# Changing a nanobody against a DUF2249 domain-containing protein

The target was a DUF2249 domain-containing protein from Chromatiales.

Target sequence: MEIRLDVRDLPPPEPMQQVLDRLPELAPGDLLRMLHRRDPYPLYPILKDMGFAHTVRHRLEVPFEILIWRADGPVPDAVRNEQPGAGS

Starting nanobody, numbered sequentially along the chain: QLQLVESGGGLVQPGGSLRLSCEASGFTFSSNYGGWYRQAPGKQRELVAYILRGGRTYYADSVKGRFTISRDNAKNTVYLQMNSLRPEDTAIYYCAKLEFEYTDGITRYWGKGTPVTVSS

Predicted structure:
């Protein structure tokens, strides 16, 4: 299952809060795909503490796509099969 | 000034219960995230439970069904009810709070910790 979260038009602190609000919905193997105007690097230590993995992709006009999944589950196909920024 | 004060730790036998409290000043839990971490000797600090701004909860798998986090907004306090305690729950328990910056920053605040020992 994929959850898509577009926070590009939200004012701080809503992007961080909405991501954190959605994390309990992720089962092992599920993907959260976040679209963000900026690289939300302060989020990443908190994700790790909560047992989530992430990767960041840079895409034209997005510009940041952050993929988040449970570290104790299988890596989602989108993480393994999609290359960051290669097709855009 | 932001301040987190934990209480309720102590010595308890396996199968017993404890209730930890964390009172906050300088911010409110109802508009922010609050949670509990623990650190056993020789191990890294790990998340135990978190309560989100809308009241939704998150639990580490090792404590699900045994621990319950809750919040009392009138007392600006977050609780951790710990039931069916096991020796592996022995740790220093830290209250934690996230502060969100208007520049998309996040600051973590920690209490001083309250020791919990589960032993016969």
């Amino acid at each position: 299952m994929e959850i898509r979260l577009d926070v590009r038009d939200l004012p701080p602190p809503e992007p961080m809060q909405q991501v954190l609000d959605r994390l309990p919905e992720l089962a092992p193997g599920d993907l959260l795909r976040m679209l963000h105007r900026r690289d939300p690097y302060p989020l990443y230590p908190i994700l790790k503490d909560m047992g989530f993995a992430h990767t960041v992709r840079h895409r034209l006009e997005v510009p940041f796509e952050i993929l988040i999944w449970r570290a104790d589950g299988p890596v989602p196909d989108a993480v393994r099969n999609e290359q960051p920024g290669a097709g855009s | 000034q932001l301040q987190l004060v934990e209480s309720g730790g102590g010595l308890v036998q396996p199968g017993g219960s404890l209730r930890l409290s964390c009172e906050a000043s300088g911010f409110t839990f109802s508009s922010n995230y609050g949670g509990w971490y623990r650190q056993a000797p020789g191990k890294q600090r790990e998340l135990v439970a978190y309560i989100l701004r809308g009241g939704r909860t998150y639990y580490a798998d090792s404590v699900k069904g045994r621990f319950t986090i809750s919040r009392d907004n009138a007392k600006n306090t977050v609780y951790l009810q710990m039931n069916s305690l096991r020796p592996e729950d022995t740790a220093i328990y830290y209250c934690a709070k996230l502060e969100f910056e208007y520049t998309d920053g996040i600051t973590r605040y920690w209490g001083k910790g309250t020791p919990v020992t589960v032993s016969s």

All structures and binding outcomes here were computational predictions, and none was measured.

## 1. Positions 33, 58, 98 and 100

Predicted affinity after changing tyrosine 33 to phenylalanine, tyrosine 58 to valine, leucine 98 to phenylalanine and phenylalanine 100 to isoleucine turned out lower than at the start. In CDR1, Tyr33 had hydrogen-bonded to target Asp21 and the Gln17 backbone, while Tyr58 in CDR2 had grazed target Met50. In CDR3, Leu98 had rested on target Ile46, and Phe100 on target Pro13, Met16, Gln17 and Leu20. The new complex could not be modelled reliably, and no single change could be blamed. The starting design remained the incumbent.

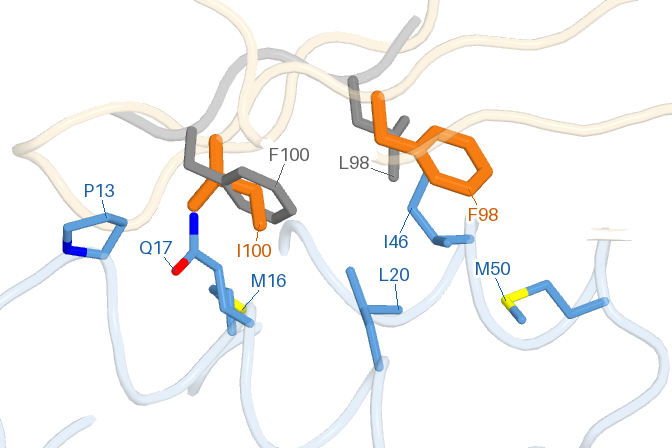
Phenylalanine 100 to isoleucine and leucine 98 to phenylalanine, old side chains gray and new ones orange, with target Pro13, Met16, Gln17, Leu20, Ile46 and Met50 in blue. In every panel, a dashed line is a polar contact in that particular model; the text goes by what most predictions agree on, which may be fewer bonds.

## 2. Position 52

For leucine 52 to aspartate, the predicted call was worse. This CDR2 leucine had lain against target Asp21 and Pro24. Repulsion between the new carboxylate and target Asp21 was a plausible cause, though there was no trustworthy pose to check.

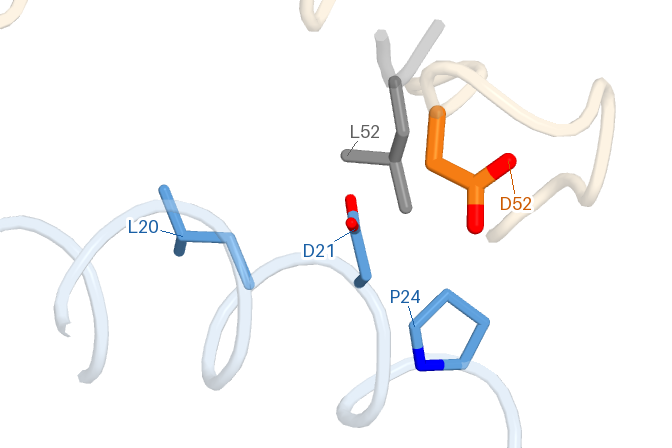
Leucine 52 to aspartate, with target Leu20, Asp21 and Pro24.

## 3. Position 100

Phenylalanine 100 to leucine was predicted to be roughly affinity-neutral. Leucine no longer reached target Pro13 but still covered Met16, Gln17 and Leu20, suggesting that this patch did not require an aromatic ring. The incumbent stayed.

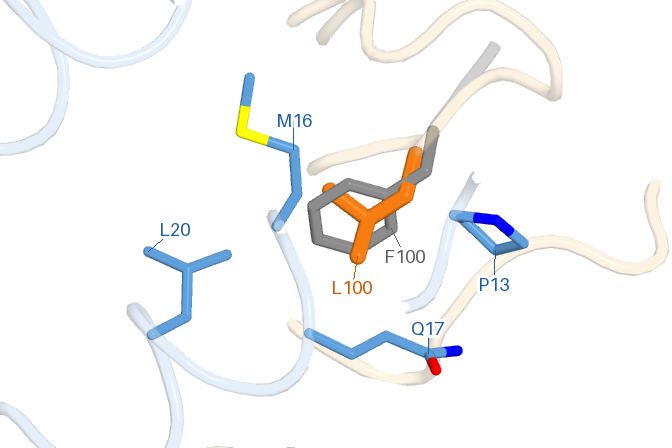
Phenylalanine 100 to leucine, with target Pro13, Met16, Gln17 and Leu20.

## 4. Position 102

Tyrosine 102 to phenylalanine likely made the binder neither tighter nor looser than the incumbent. Either ring at this CDR3 position only brushed target Pro12, so the hydroxyl appeared to contribute little. The change was not kept.

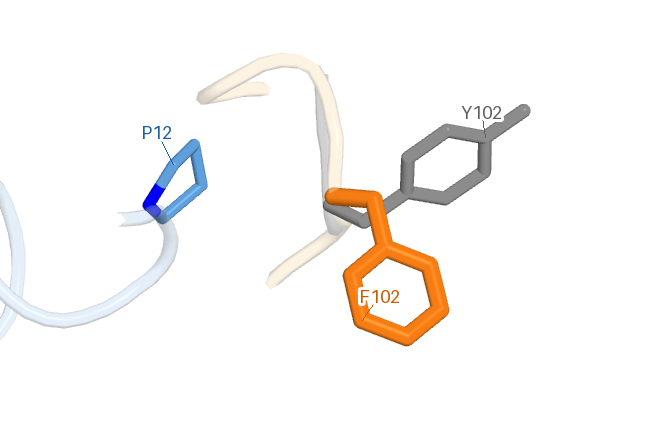
Tyrosine 102 to phenylalanine, with target Pro12.

## 5. Position 58

After tyrosine 58 to leucine, the nanobody was predicted to bind tighter. Tyrosine had only skimmed target Met50, whereas leucine settled against target Pro24 and Phe52. The branched side chain probably fitted that nonpolar surface better. Binder Tyr33 also gained packing against target Asp21, and this design became the incumbent.

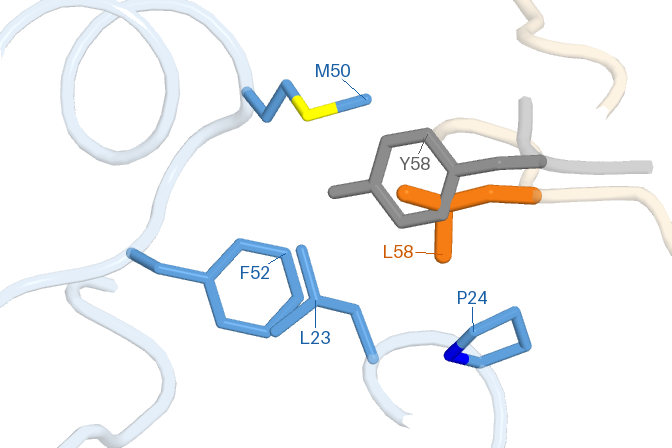
Tyrosine 58 to leucine, with target Leu23, Pro24, Met50 and Phe52.

## 6. Position 52

Computed affinity following leucine 52 to alanine turned out much higher. Leucine had pressed against target Asp21 and Pro24, while alanine made only glancing contact there.

The gains appeared elsewhere. Binder Tyr50 hydrogen-bonded to the backbone of target Leu20 and lay against Pro24, and binder Leu98 reached target Leu20. A close approach between the positive charges of binder Lys64 and target Arg70 also disappeared. A small, uncharged residue probably let the surfaces seat better, without the charge that aspartate had brought. Ala52 joined Leu58 in the incumbent.

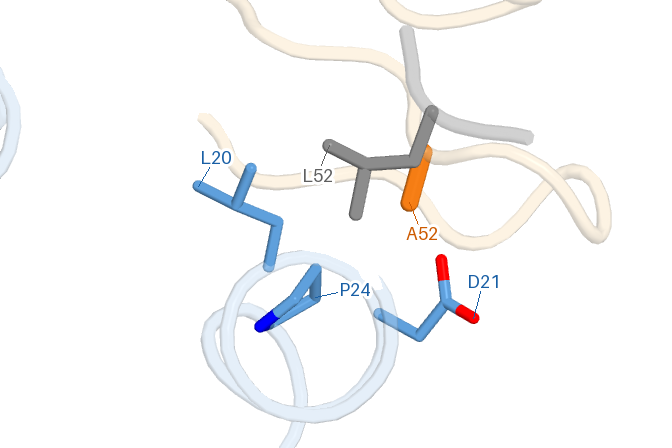
Leucine 52 to alanine, with target Leu20, Asp21 and Pro24.

## 7. Position 108

Arginine 108 to glutamine was predicted to be strongly affinity-reducing. This CDR3 arginine had stretched across target Ile46 and formed a salt bridge with Asp49. Shorter and neutral, glutamine held no lasting contact, and binder Asp104 also lost its salt bridge to target Arg38. Both reach and charge seemed to matter, and Arg108 stayed.

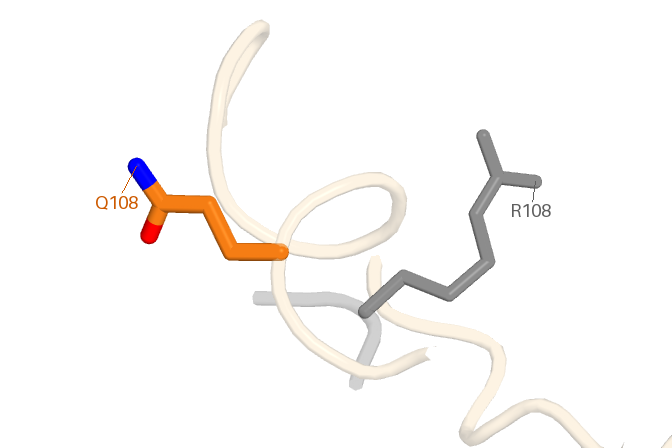
Arginine 108 to glutamine, with the old binder overlaid on the new pose and no target residue near enough to draw.

## 8. Positions 58, 100, 102 and 106

For leucine 58 to serine, phenylalanine 100 to methionine, tyrosine 102 to tryptophan and isoleucine 106 to valine, the computed call was far worse. Binder Ser58 lost target Phe52 and scarcely reached Pro24, while binder Met100 retained only target Met16. In CDR3, Ile106 had leaned on target Pro42 and Ile46, but neither Val106 nor Trp102 engaged the target consistently. Widespread loss of nonpolar packing was the likely cause, with each change's share unknown. None was kept.

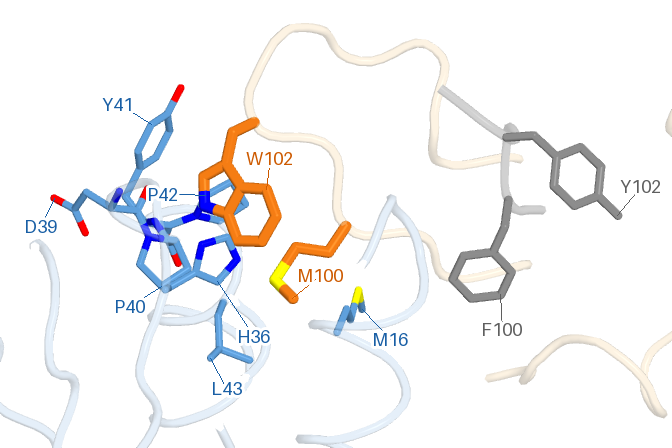
Phenylalanine 100 to methionine and tyrosine 102 to tryptophan, with the old binder overlaid on the new pose near target Met16, His36, Pro40, Pro42 and Leu43.

## 9. Position 108

Arginine 108 to aspartate likely made a much looser binder than the incumbent. The packing on target Ile46 and the salt bridge to Asp49 vanished, and the nanobody shifted, bringing its own Glu46 near the similarly charged target Asp49. As with glutamine, the result suggested that this acidic site preferred a long, positive partner.

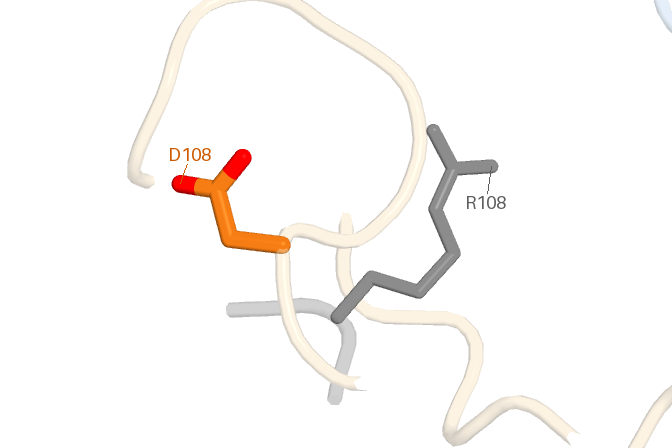
Arginine 108 to aspartate, with the old binder overlaid on the new pose and no target residue near enough to draw.

## 10. Positions 33, 102, 104 and 108

After tyrosine 33 to phenylalanine, tyrosine 102 to tryptophan, aspartate 104 to serine and arginine 108 to glutamine, the nanobody was expected to bind far more loosely. In a shifted pose, binder Trp102 spread across a target patch including Pro12, Met16, His36 and Pro42. However, binder Phe33 lacked tyrosine's hydrogen bonds, and Ser104 and Gln108 gave up the salt bridges to target Arg38 and Asp49. The new packing apparently could not compensate. Gln108 had been costly alone, so the other changes could not be judged separately.

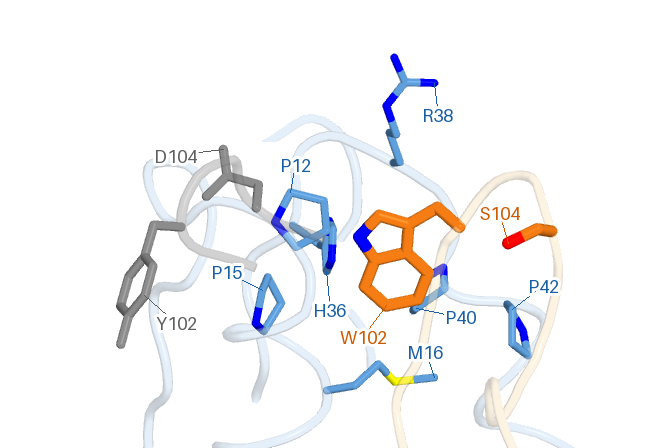
Tyrosine 102 to tryptophan and aspartate 104 to serine, with the old binder overlaid on the new pose near target Pro12, Met16, His36, Arg38 and Pro42.

## 11. Position 100

Modelled affinity following phenylalanine 100 to tyrosine turned out much lower. Both rings sat on target Pro13, Met16, Gln17 and Leu20, so the contacts did not explain the drop. One possibility, consistent with leucine being tolerated, was that this largely nonpolar site had no room or partner for a hydroxyl.

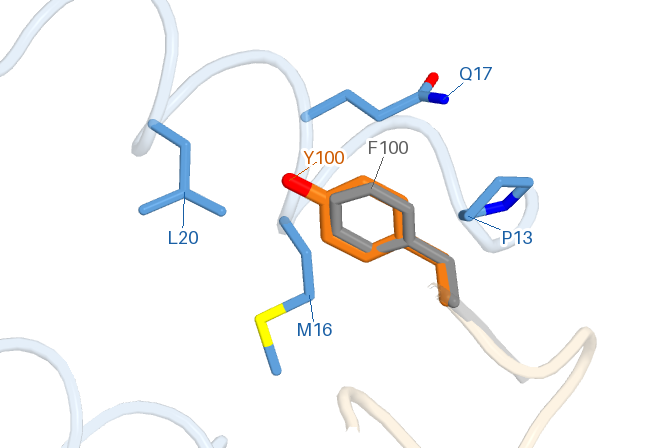
Phenylalanine 100 to tyrosine, with target Pro13, Met16, Gln17 and Leu20.

## 12. Positions 53, 98, 102 and 108

Together, arginine 53 to tyrosine, leucine 98 to isoleucine, tyrosine 102 to tryptophan and arginine 108 to lysine were predicted to reduce affinity sharply. In CDR2, Arg53 had formed salt bridges with target Glu14 and Asp21 and a hydrogen bond with Gln17. Removing its charge may have hurt, but the residues contacting target Leu20 and Asp49 changed too. With no dependable pose, the cause remained open.

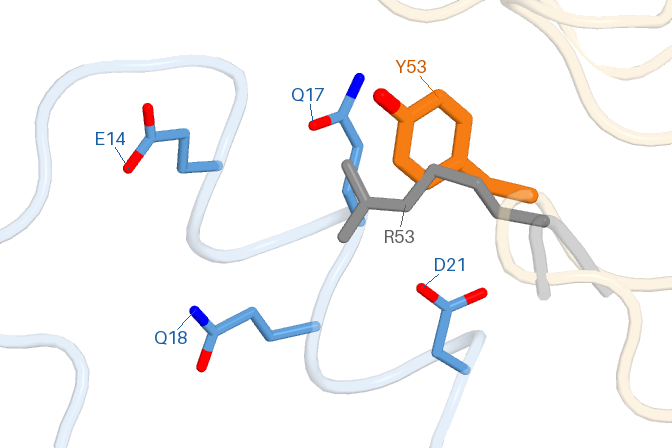
Arginine 53 to tyrosine, with target Glu14, Gln17, Gln18 and Asp21.

## 13. Position 33

Tyrosine 33 to lysine was computed to be strongly affinity-reducing. Tyrosine had lain along target Gln17, Leu20 and Asp21, hydrogen-bonding to Asp21 and the Gln17 backbone. Lysine kept contact with target Leu20 and formed a salt bridge to Asp21, but lost Gln17. Complementary charge seemed a poor substitute for the ring and its hydroxyl.

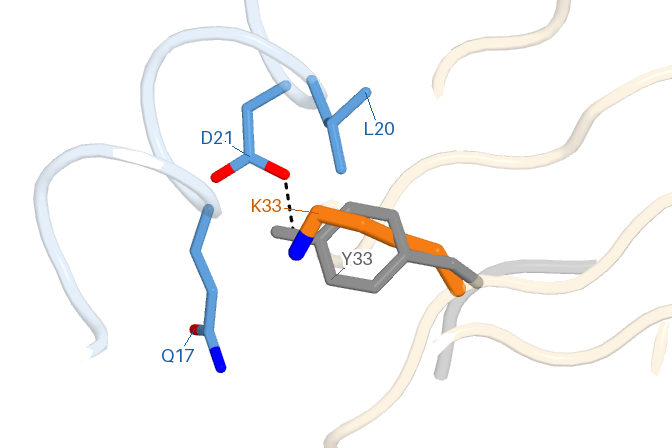
Tyrosine 33 to lysine, with target Gln17, Leu20 and Asp21.

## 14. Position 33

Tyrosine 33 to glutamate was predicted to make the binder far looser than the incumbent. Glutamate hydrogen-bonded to target Gln17 but lost the ring's packing, and it may have been repelled by target Asp21. The pose moved, and binder Tyr50 lost its hold on target Pro24 and the Leu20 backbone. With either charge faring badly, the loss of tyrosine's fit looked like the common problem.

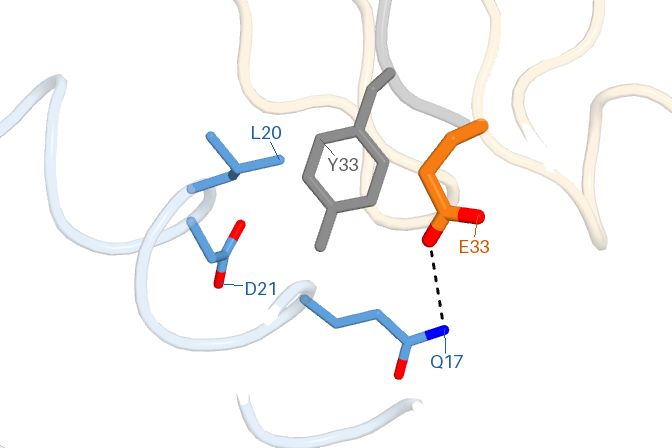
Tyrosine 33 to glutamate, with target Gln17, Leu20 and Asp21.

## 15. Positions 58, 98, 102 and 104

After leucine 58 to arginine, leucine 98 to glycine, tyrosine 102 to asparagine and aspartate 104 to tryptophan, predicted binding was much looser. The leucines had covered target Pro24, Phe52 and Leu20, and binder Asp104 had paired with target Arg38. Losing nonpolar packing was a plausible cause, but no credible pose emerged and the effects could not be separated. The incumbent was still design 6.

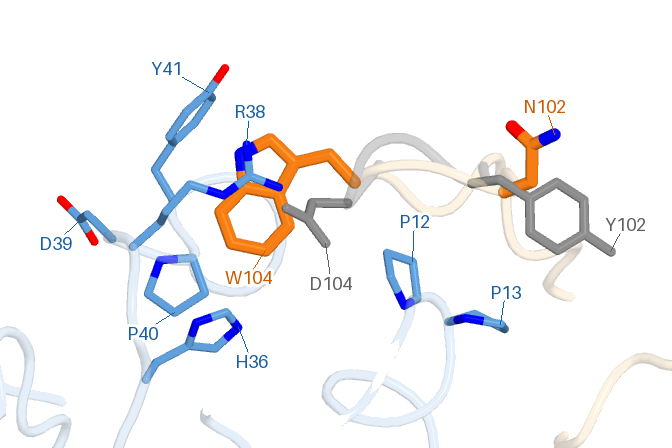
Aspartate 104 to tryptophan and tyrosine 102 to asparagine, with target Pro12, Pro13, His36, Arg38 and Pro40.

## 16. Positions 28, 30, 100 and 104

Predicted affinity following threonine 28 to isoleucine, serine 30 to threonine, phenylalanine 100 to leucine and aspartate 104 to glycine turned out higher. CDR1 positions 28 and 30 had no persistent target contact before or after. Binder Leu100 covered the same patch as phenylalanine, including target Pro13. Binder Gly104 gave up the salt bridge to target Arg38 and only brushed Pro12 and Met16, while binder Arg53 lost its bridge to target Glu14.

These contacts did not explain the gain. Glycine might have eased the CDR3 conformation, but no change could be credited alone. All four were kept.

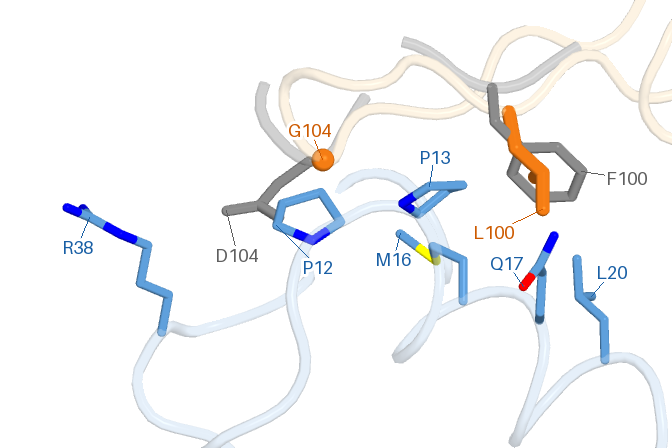
Phenylalanine 100 to leucine and aspartate 104 to glycine, with target Pro12, Pro13, Met16, Gln17, Leu20 and Arg38.

## What the target wanted from a binder

Design 16 was the best overall, with much better predicted binding than the start and a confidently modelled interface. It carried Ile28, Thr30, Ala52, Leu58, Leu100 and Gly104.

Final sequence: QLQLVESGGGLVQPGGSLRLSCEASGFIFTSNYGGWYRQAPGKQRELVAYIARGGRTLYADSVKGRFTISRDNAKNTVYLQMNSLRPEDTAIYYCAKLELEYTGGITRYWGKGTPVTVSS

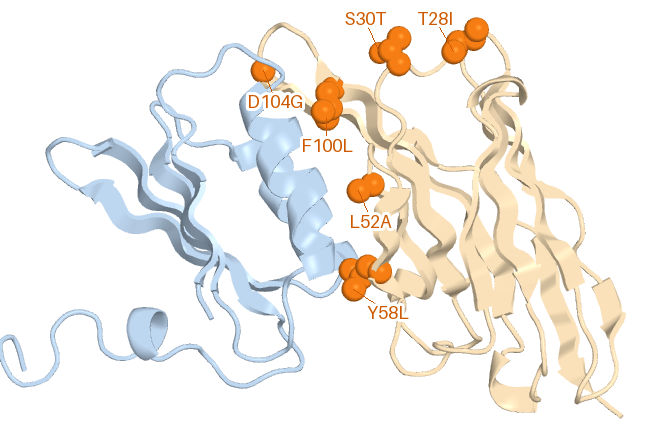
The final complex, with the target pale blue, the binder pale orange and side chains that differ from the start as orange spheres.

The predictions favored nonpolar packing over the target's helices and their edges. Binder Leu58 covered target Pro24 and Phe52, binder Leu98 met target Leu20 and Ile46, and binder Ile106 lay on target Met16, Pro42 and Ile46. Position 100 suited leucine or phenylalanine against target Met16, Gln17 and Leu20. Position 52 did best small and neutral, probably helping binder Tyr50 reach the backbone of target Leu20.

They also favored specific partners for the target's acidic residues: the ring and hydroxyl of binder Tyr33 at target Asp21, and binder Arg108 at target Asp49. Binder Arg53 and Arg56 paired with target Asp21 and Glu25, respectively, though neither was tested alone.

The predictions argued against aspartate at 52, lysine or glutamate at 33, tyrosine at 100, glutamine or aspartate at 108, and stripping away several nonpolar contacts at once.